# Design review: a minibinder against a bacterial SprT-like domain-containing protein

Target, a bacterial SprT-like domain-containing protein: MRFAYYQRLSPAEQRIYRQSDAVTEVPLRTPATLRPRVEGVREALLQEDRAALQAATQSLARALTERLEVAGVEVEVLETRPSNDEGELHGLYTWAPGQRPRIQVWMRTAKRGRVVAFRTYLRTFLHELCHHLDFLWLELGASFHTEGFFQRESSLFGQLVPPSAGVERSEAADTGKWSTSTRRGRR

Starting binder, 65 residues: MKIYIDPPVEFFDDDDDDDDGDSLFFDVAIKDGDTFRLFPVTIKDPNISYEELERRIRRLLELVL

Predicted complex (target, then binder):
């Protein structure tokens, strides 16, 4: 039993869910060679330069999909997260047959217009990339937020941004997009 | 159209001074015909009902369609 609505999934959807949950990492060849592209993302955020951020994020996405030998994904970086009085959208992955898959991410928070923190931005992007990998790398018929899904997201993050001080935590406080204390057990 | 919403987690954003800890983070998957849309969203109502949550998610999605 993964979470409350699992029992409401069709047998085919439950099979997809279990297949996703069984894959716990995304091993990259020579991940250190990708770190300059990650630093490009960090620099664009520091400069608050949306066009540079889009170019850096697209460059990182291309390198990742090439290493995994899957079709690429279009990355669009927009200025400010969509929001209304009730909530805020952080990222979006769109996939449909016969169309180019698309990741949309935003450079600024909606409420204060502040540039999204580097680790939060990267984690959001990798979250959407993991949806792309569900369809193109794992060849799943749907993409669910399984424990395996989040383990794959963390696997990518850790390879791209390794712990600098020997910290063993899987979540840093400044990646608090999910939870600053217990991300895996809550999902 | 089918909407899949994972159980929420608390969301704290140190870069947002208006974040008073009442926001919940939801991972949402929507299948609409052959199209999938997959997105995380924060909602500022910790006591929101599921039906109201679906309605708010649809409104947020309309902002990017």
């Amino acid at each position: 039993m993964r979470f409350a609505y699992y029992q409401r999934l069709s047998p085919a959807e439950q099979r997809i869910y279990r297949q996703s949950d069984a894959v716990t990492e995304v091993p990259l060849r020579t991940p250190a060679t990708l770190r300059p592209r990650v630093e490009g993302v960090r620099e664009a955020l520091l400069q608050e330069d949306r066009a540079a951020l889009q170019a850096a994020t697209q460059s990182l996405a291309r390198a990742l999909t090439e290493r995994l030998e899957v079709a690429g994904v279009e990355v669009e970086v927009l200025e400010t997260r969509p929001s209304n009085d009730e909530g805020e959208l952080h990222g979006l992955y769109t996939w449909a047959p016969g169309q180019r898959p698309r990741i949309q991410v935003w450079m600024r928070t909606a409420k204060r217009g502040r540039v999204v923190a580097f680790r939060t931005y990267l984690r959001t992007f990798l979250h959407e990339l993991c949806h792309h990998l569900d369809f193109l790398w794992l060849e799943l018929g749907a993409s669910f937020h399984t424990e395996g899904f989040f383990q794959r997201e963390s696997s990518l993050f850790g390879q791209l941004v390794p712990p600098s001080a020997g910290v063993e935590r899987s979540e840093a406080a400044d990646t608090g997009k999910w939870s600053t204390s217990t991300r895996r057990g809550r999902r | 159209m089918k909407i899949y919403i994972d159980p929420p987690v608390e969301f704290f954003d140190d870069d947002d001074d208006d974040d008073d800890g009442d926001s919940l983070f939801f991972d949402v998957a929507i299948k609409d015909g052959d199209t999938f849309r997959l997105f995380p969203v924060t909602i500022k109502d910790p006591n929101i009902s599921y039906e109201e949550l679906e309605r708010r998610i649809r409104r947020l999605l309309e902002l990017v369609l």

The site centers on the target strand running from Gly87 to Trp95. The binder's third strand pairs with it through backbone hydrogen bonds from Phe36, Leu38, Pro40 and Thr42. The binder's helix lies against target Pro82 to Gly87, while its first strand meets the target's N-terminal region and the loop carrying Phe144 and His145.

All structures and binding effects here are computed, not measured, and may be mistaken. Each mutant is compared with the reference, the best design so far, which is initially the starting binder.

## The paired strand and the neighboring helix

Pro40Leu, in the binder's third strand, is computed to be unfavorable. Proline rests against target His90 and Gly91 and forms a backbone hydrogen bond with His90. Leucine keeps that bond, adds one to Gly91 and reaches target His127, but binder Phe11 leaves His90 and binder Lys44 loses its backbone bond to target Glu86. The compact ring may suit the surrounding interface better than a longer side chain.

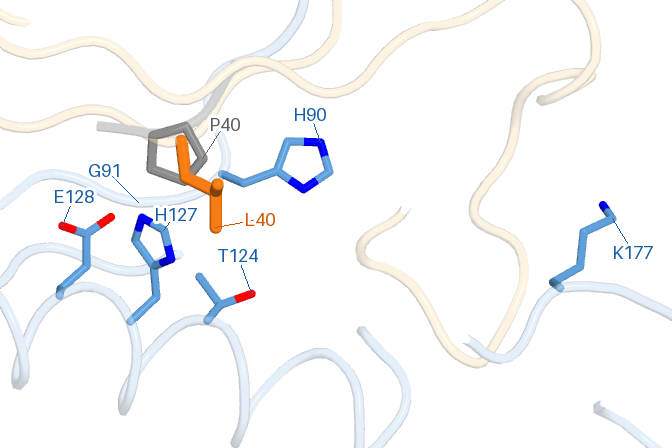
Pro40Leu, with the old side chain in gray, the new one in orange and target residues, including His90, Gly91 and His127, in blue. Only one of the repeated predictions is pictured each time, with dashes for its possible hydrogen bonds; a bond that most other predictions lack is treated as absent in the text.

Leu60Lys, in the binder's helix, is computed to be strongly unfavorable. Leucine sits against target Ser83, Asn84 and Gly87. The mutant cannot be placed reliably on the target, so its contacts are unknown, though a charge is plausibly costly where a nonpolar side chain was sheltered.

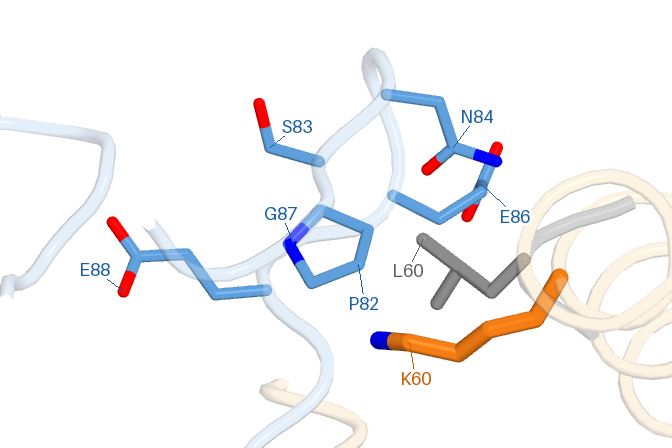
Leu60Lys beside target Ser83, Asn84, Glu86 and Gly87.

Thr42His, in the third strand, is computed to be unfavorable. Threonine both touches and hydrogen-bonds to target His90, whereas histidine retains only the backbone bond to target Glu88, and the binder shifts. The bulkier ring probably cannot reproduce the fit of the small hydroxyl-bearing side chain.

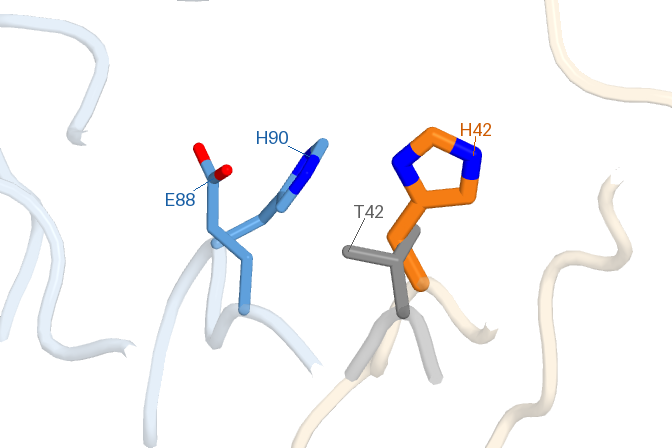
Thr42His with target Glu88 and His90.

## The aromatic patch around target Tyr93 and Trp95

For Phe36Ile, near the start of the third strand, the computed effect is unfavorable. Phenylalanine lies against target Trp95, Phe135 and Ala142. Isoleucine preserves the backbone bond to Trp95 and still meets the aromatic residues, but no longer reaches Ala142, suggesting that size and shape matter as well as hydrophobicity.

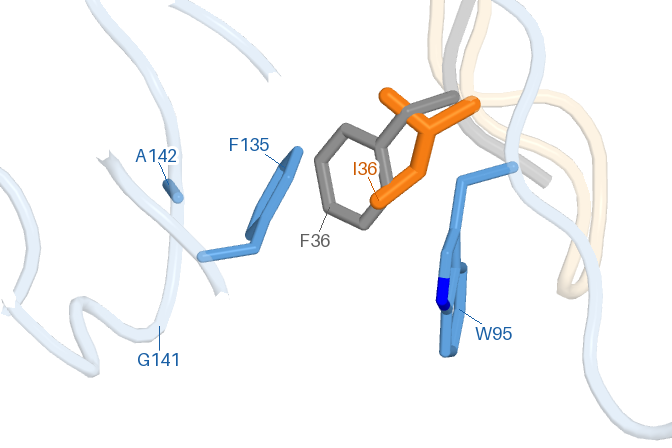
Phe36Ile among target Trp95, Phe135 and Ala142.

Leu38Phe, on the same face of that strand, is computed to be favorable and becomes the reference. Phenylalanine keeps leucine's backbone bond to target Tyr93 and its contacts with target Tyr93, His131 and Ser143, and extends to target Phe135. The larger ring likely fills this aromatic patch more completely.

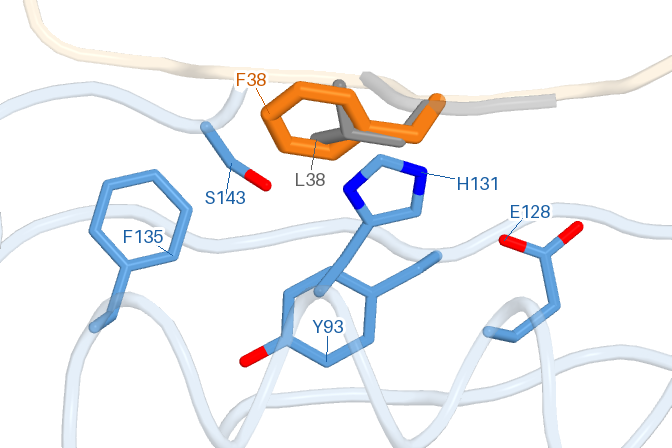
Leu38Phe among target Tyr93, His131, Phe135 and Ser143.

## The flanks at target Pro82 and Phe150

Leu63Asn, near the end of the helix, is computed to be unfavorable. Leucine covers target Pro82 and Ser83, while asparagine only grazes target Asn84, and binder Val64 loses contact with target Leu92. A new salt bridge from binder Asp17 to target Arg112 apparently does not make up for the lost nonpolar contact.

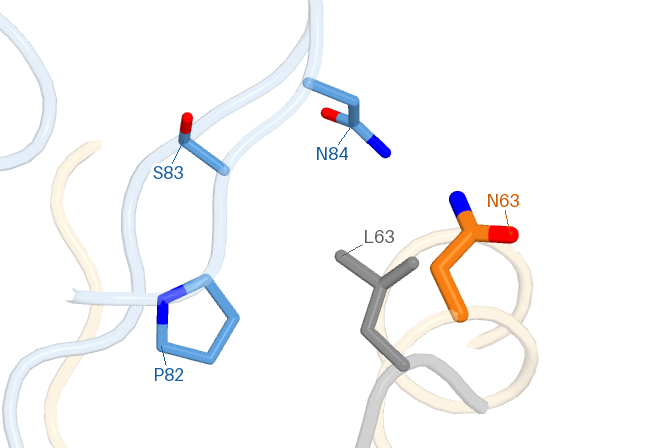
Leu63Asn beside target Pro82, Ser83 and Asn84.

Pro8Asp, in the loop after the first strand, is computed to be favorable, making Pro8Asp/Leu38Phe the reference. Proline has no consistent target contact, and aspartate only brushes target Phe150. Binder Asp27 now leans on target His127 and Phe150 but gives up its hydrogen bond to His127, and binder Thr42 and Leu60 each lose some contact. These exchanges do not clearly explain the gain, which may come indirectly from a change in the loop's shape.

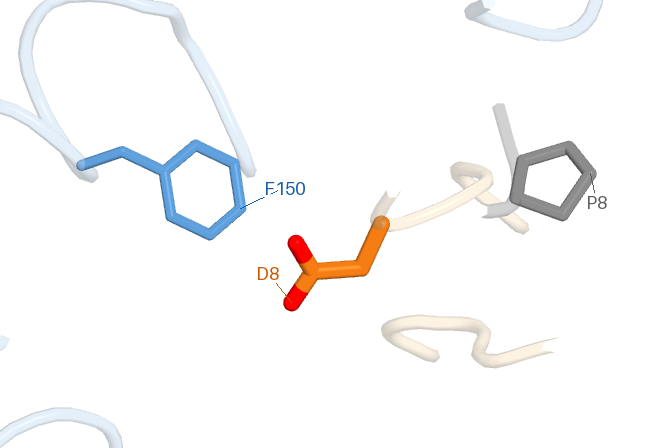
Pro8Asp near target Phe150, with the old binder superimposed on the new pose.

## Along the paired strand

Phe36Thr, in the third strand, is computed to be strongly unfavorable. The backbone bond to target Trp95 survives, but the side-chain contacts with target Trp95, Phe135 and Ala142 disappear. Binder Tyr4 and Asp6 also lose interactions with target Tyr5. Together with the milder loss from isoleucine, this suggests that the penalty grows as more of the patch is uncovered.

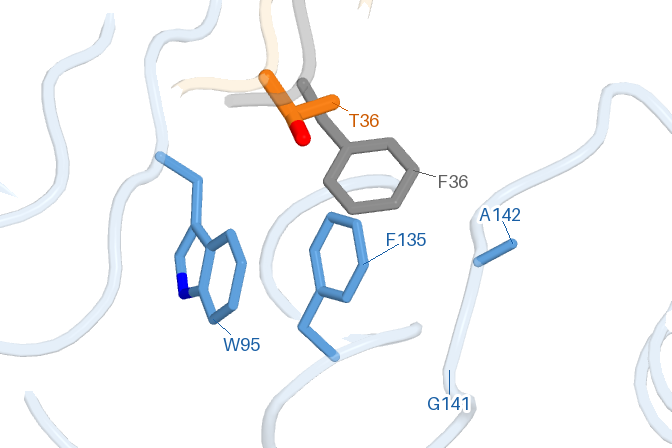
Phe36Thr with target Trp95, Phe135 and Ala142.

Further along the strand, Pro40Ile has a strongly unfavorable computed effect. In this reference, proline already contacts target His127 as well as His90 and Gly91. Isoleucine adds a backbone bond to Gly91, but the binder moves, its Phe11 leaving His90 and its Asp27 leaving His127. Leucine offers the same extra bond without benefit, so proline's shape appears to matter more, and branching close to the backbone may be especially awkward.

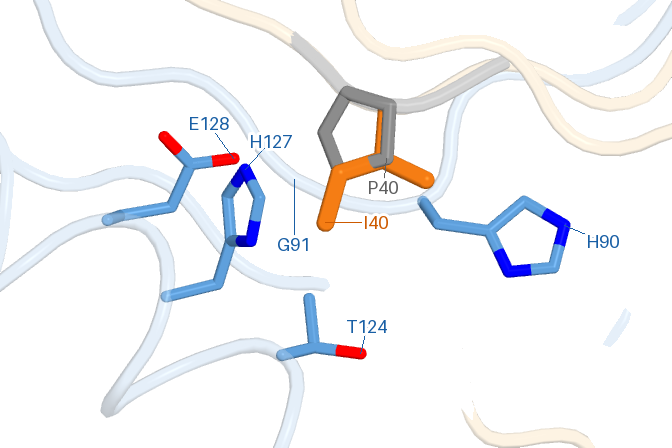
Pro40Ile beside target His90, Gly91 and His127.

## The binder's acidic loop and the surface around target Glu86

Asp17Glu, in the binder's acidic loop, is computed to be neutral, and the reference stands. Aspartate forms a salt bridge with target Arg81. Glutamate instead pairs with target Arg114 and makes a backbone hydrogen bond to target Arg112. With several arginines nearby, one partner seems about as good as another.

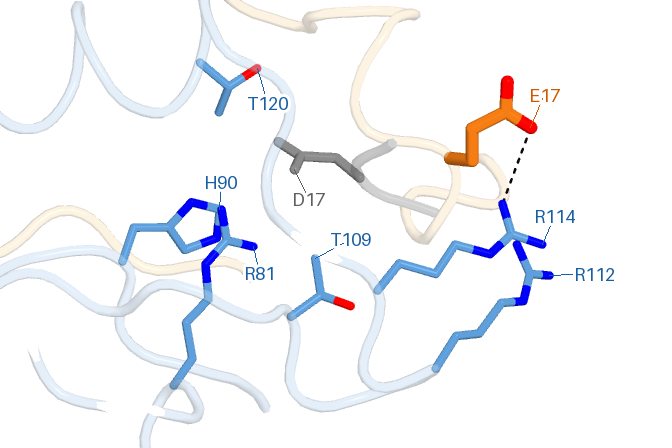
Asp17Glu among target Arg81, Arg112 and Arg114.

Arg56Lys, in the helix, makes essentially no computed difference and is not carried forward. Both side chains lie against target Glu86 and form a salt bridge with it. Binder Lys44 and Leu60 pick up nearby contacts without net benefit, and either positive group appears to serve.

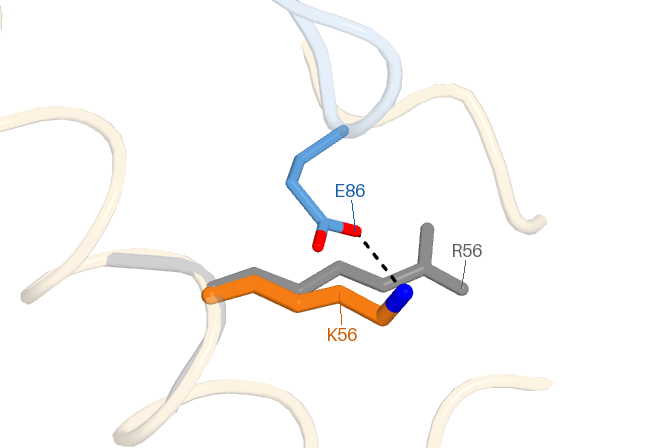
Arg56Lys with target Glu86.

One helical turn along, Leu60Arg is computed to be strongly unfavorable. Leucine in this reference rests on target Gly87. Arginine keeps that contact, touches target Glu86 and hydrogen-bonds to its backbone, and binder Arg59 gains a salt bridge to target Asp85. However, the binder shifts, separating its Phe11 from target His90 and its Asp27 from close contact with target Phe150. Accommodating the long, charged side chain seems to disturb distant parts of the interface.

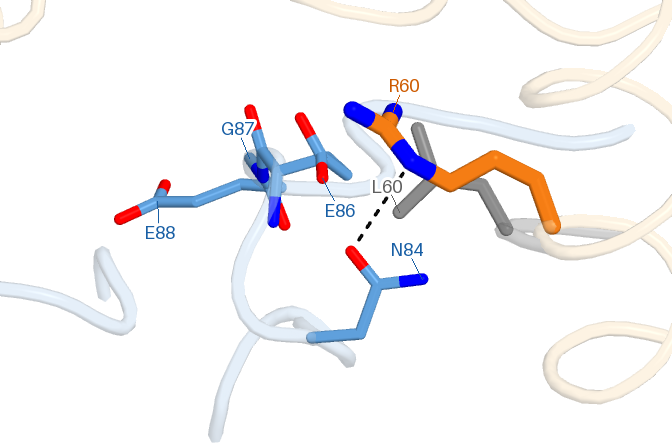
Leu60Arg beside target Glu86, Gly87 and Glu88.

Asp14Glu, in the acidic loop, is computed to be neutral, so aspartate stays. Contact with target Ala117 gives way to a glancing touch on target Thr120. The length of this acidic side chain appears to matter little.

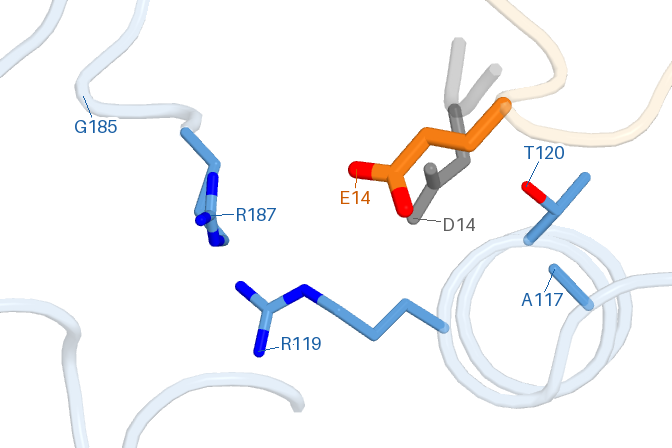
Asp14Glu near target Ala117 and Thr120.

Leu60Lys, now made in the helix of Pro8Asp/Leu38Phe, is computed to be strongly unfavorable. Lysine trades leucine's contact with target Gly87 for contact with target Glu86 and a hydrogen bond to the backbone of target Glu88. The binder is displaced, and its Asp6, Phe11 and Asp27 lose interactions with target Tyr5, His90 and Phe150, respectively. All the mutants at this position point to a poor fit for long, positive side chains, despite the acidic target residues nearby.

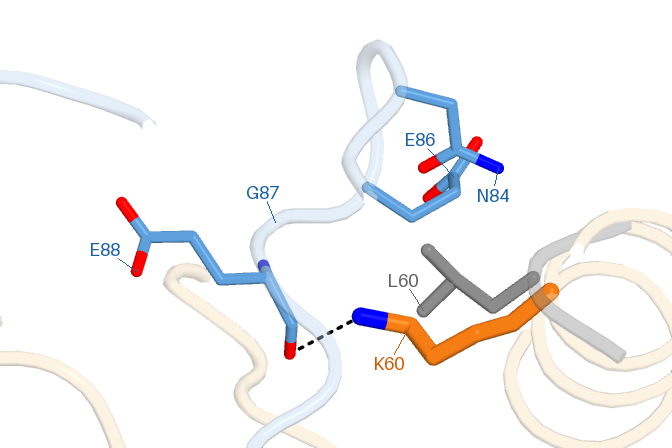
Leu60Lys with target Asn84, Glu86, Gly87 and Glu88.

## The strand beside target Leu89

Val41Lys, in the third strand, is computed to be strongly unfavorable. Valine makes only light contact with target Glu88, Leu89 and His90, and lysine merely skims His90. The binder shifts, with losses at its Asp6, Phe11 and Asp27, although its Asp17 gains a salt bridge to target Arg114. Valine's sparse contacts do not account for so large an effect. It may instead support the binder's own fold, since β-branched residues favor strands.

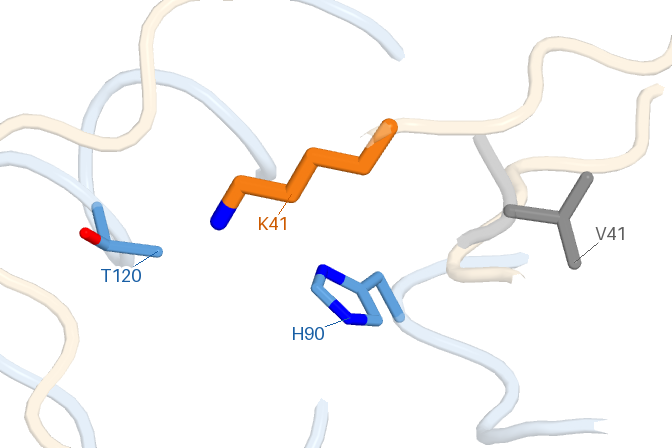
Val41Lys near target His90 and Thr120, with the old binder superimposed on the new pose.

## The whole interface

The best design is Pro8Asp/Leu38Phe, computed to be much more favorable than the starting binder, with a confidently predicted interface.

Its sequence: MKIYIDPDVEFFDDDDDDDDGDSLFFDVAIKDGDTFRFFPVTIKDPNISYEELERRIRRLLELVL

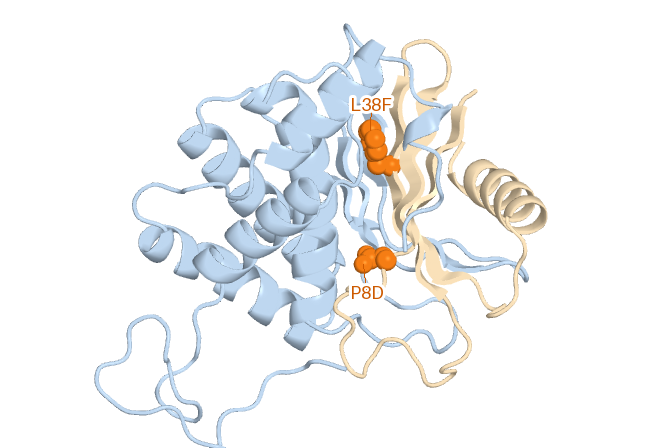
The whole complex, with the target in pale blue, the binder in pale orange and the Pro8Asp/Leu38Phe side chains as orange spheres.

The predictions favor a binder that pairs a strand with target Glu88 to Trp95 and covers the adjacent aromatic patch with large rings, here binder Phe36 and Phe38. Near target His90 they favor compact residues: proline at binder position 40, valine at 41 and a hydrogen-bonding threonine at 42. On the helix they favor leucine at 60 and 63, with either arginine or lysine at 56 facing target Glu86. Aspartate is preferred to proline at binder position 8, for uncertain reasons, while positions 14 and 17 accept either acidic residue.

The predictions disfavor smaller or polar side chains at binder position 36, bulkier ones at 40 and 42, long positive ones at 41 and 60, and asparagine at 63. A new hydrogen bond or salt bridge is a poor guide to predicted binding when it comes with a displaced binder or lost nonpolar contact.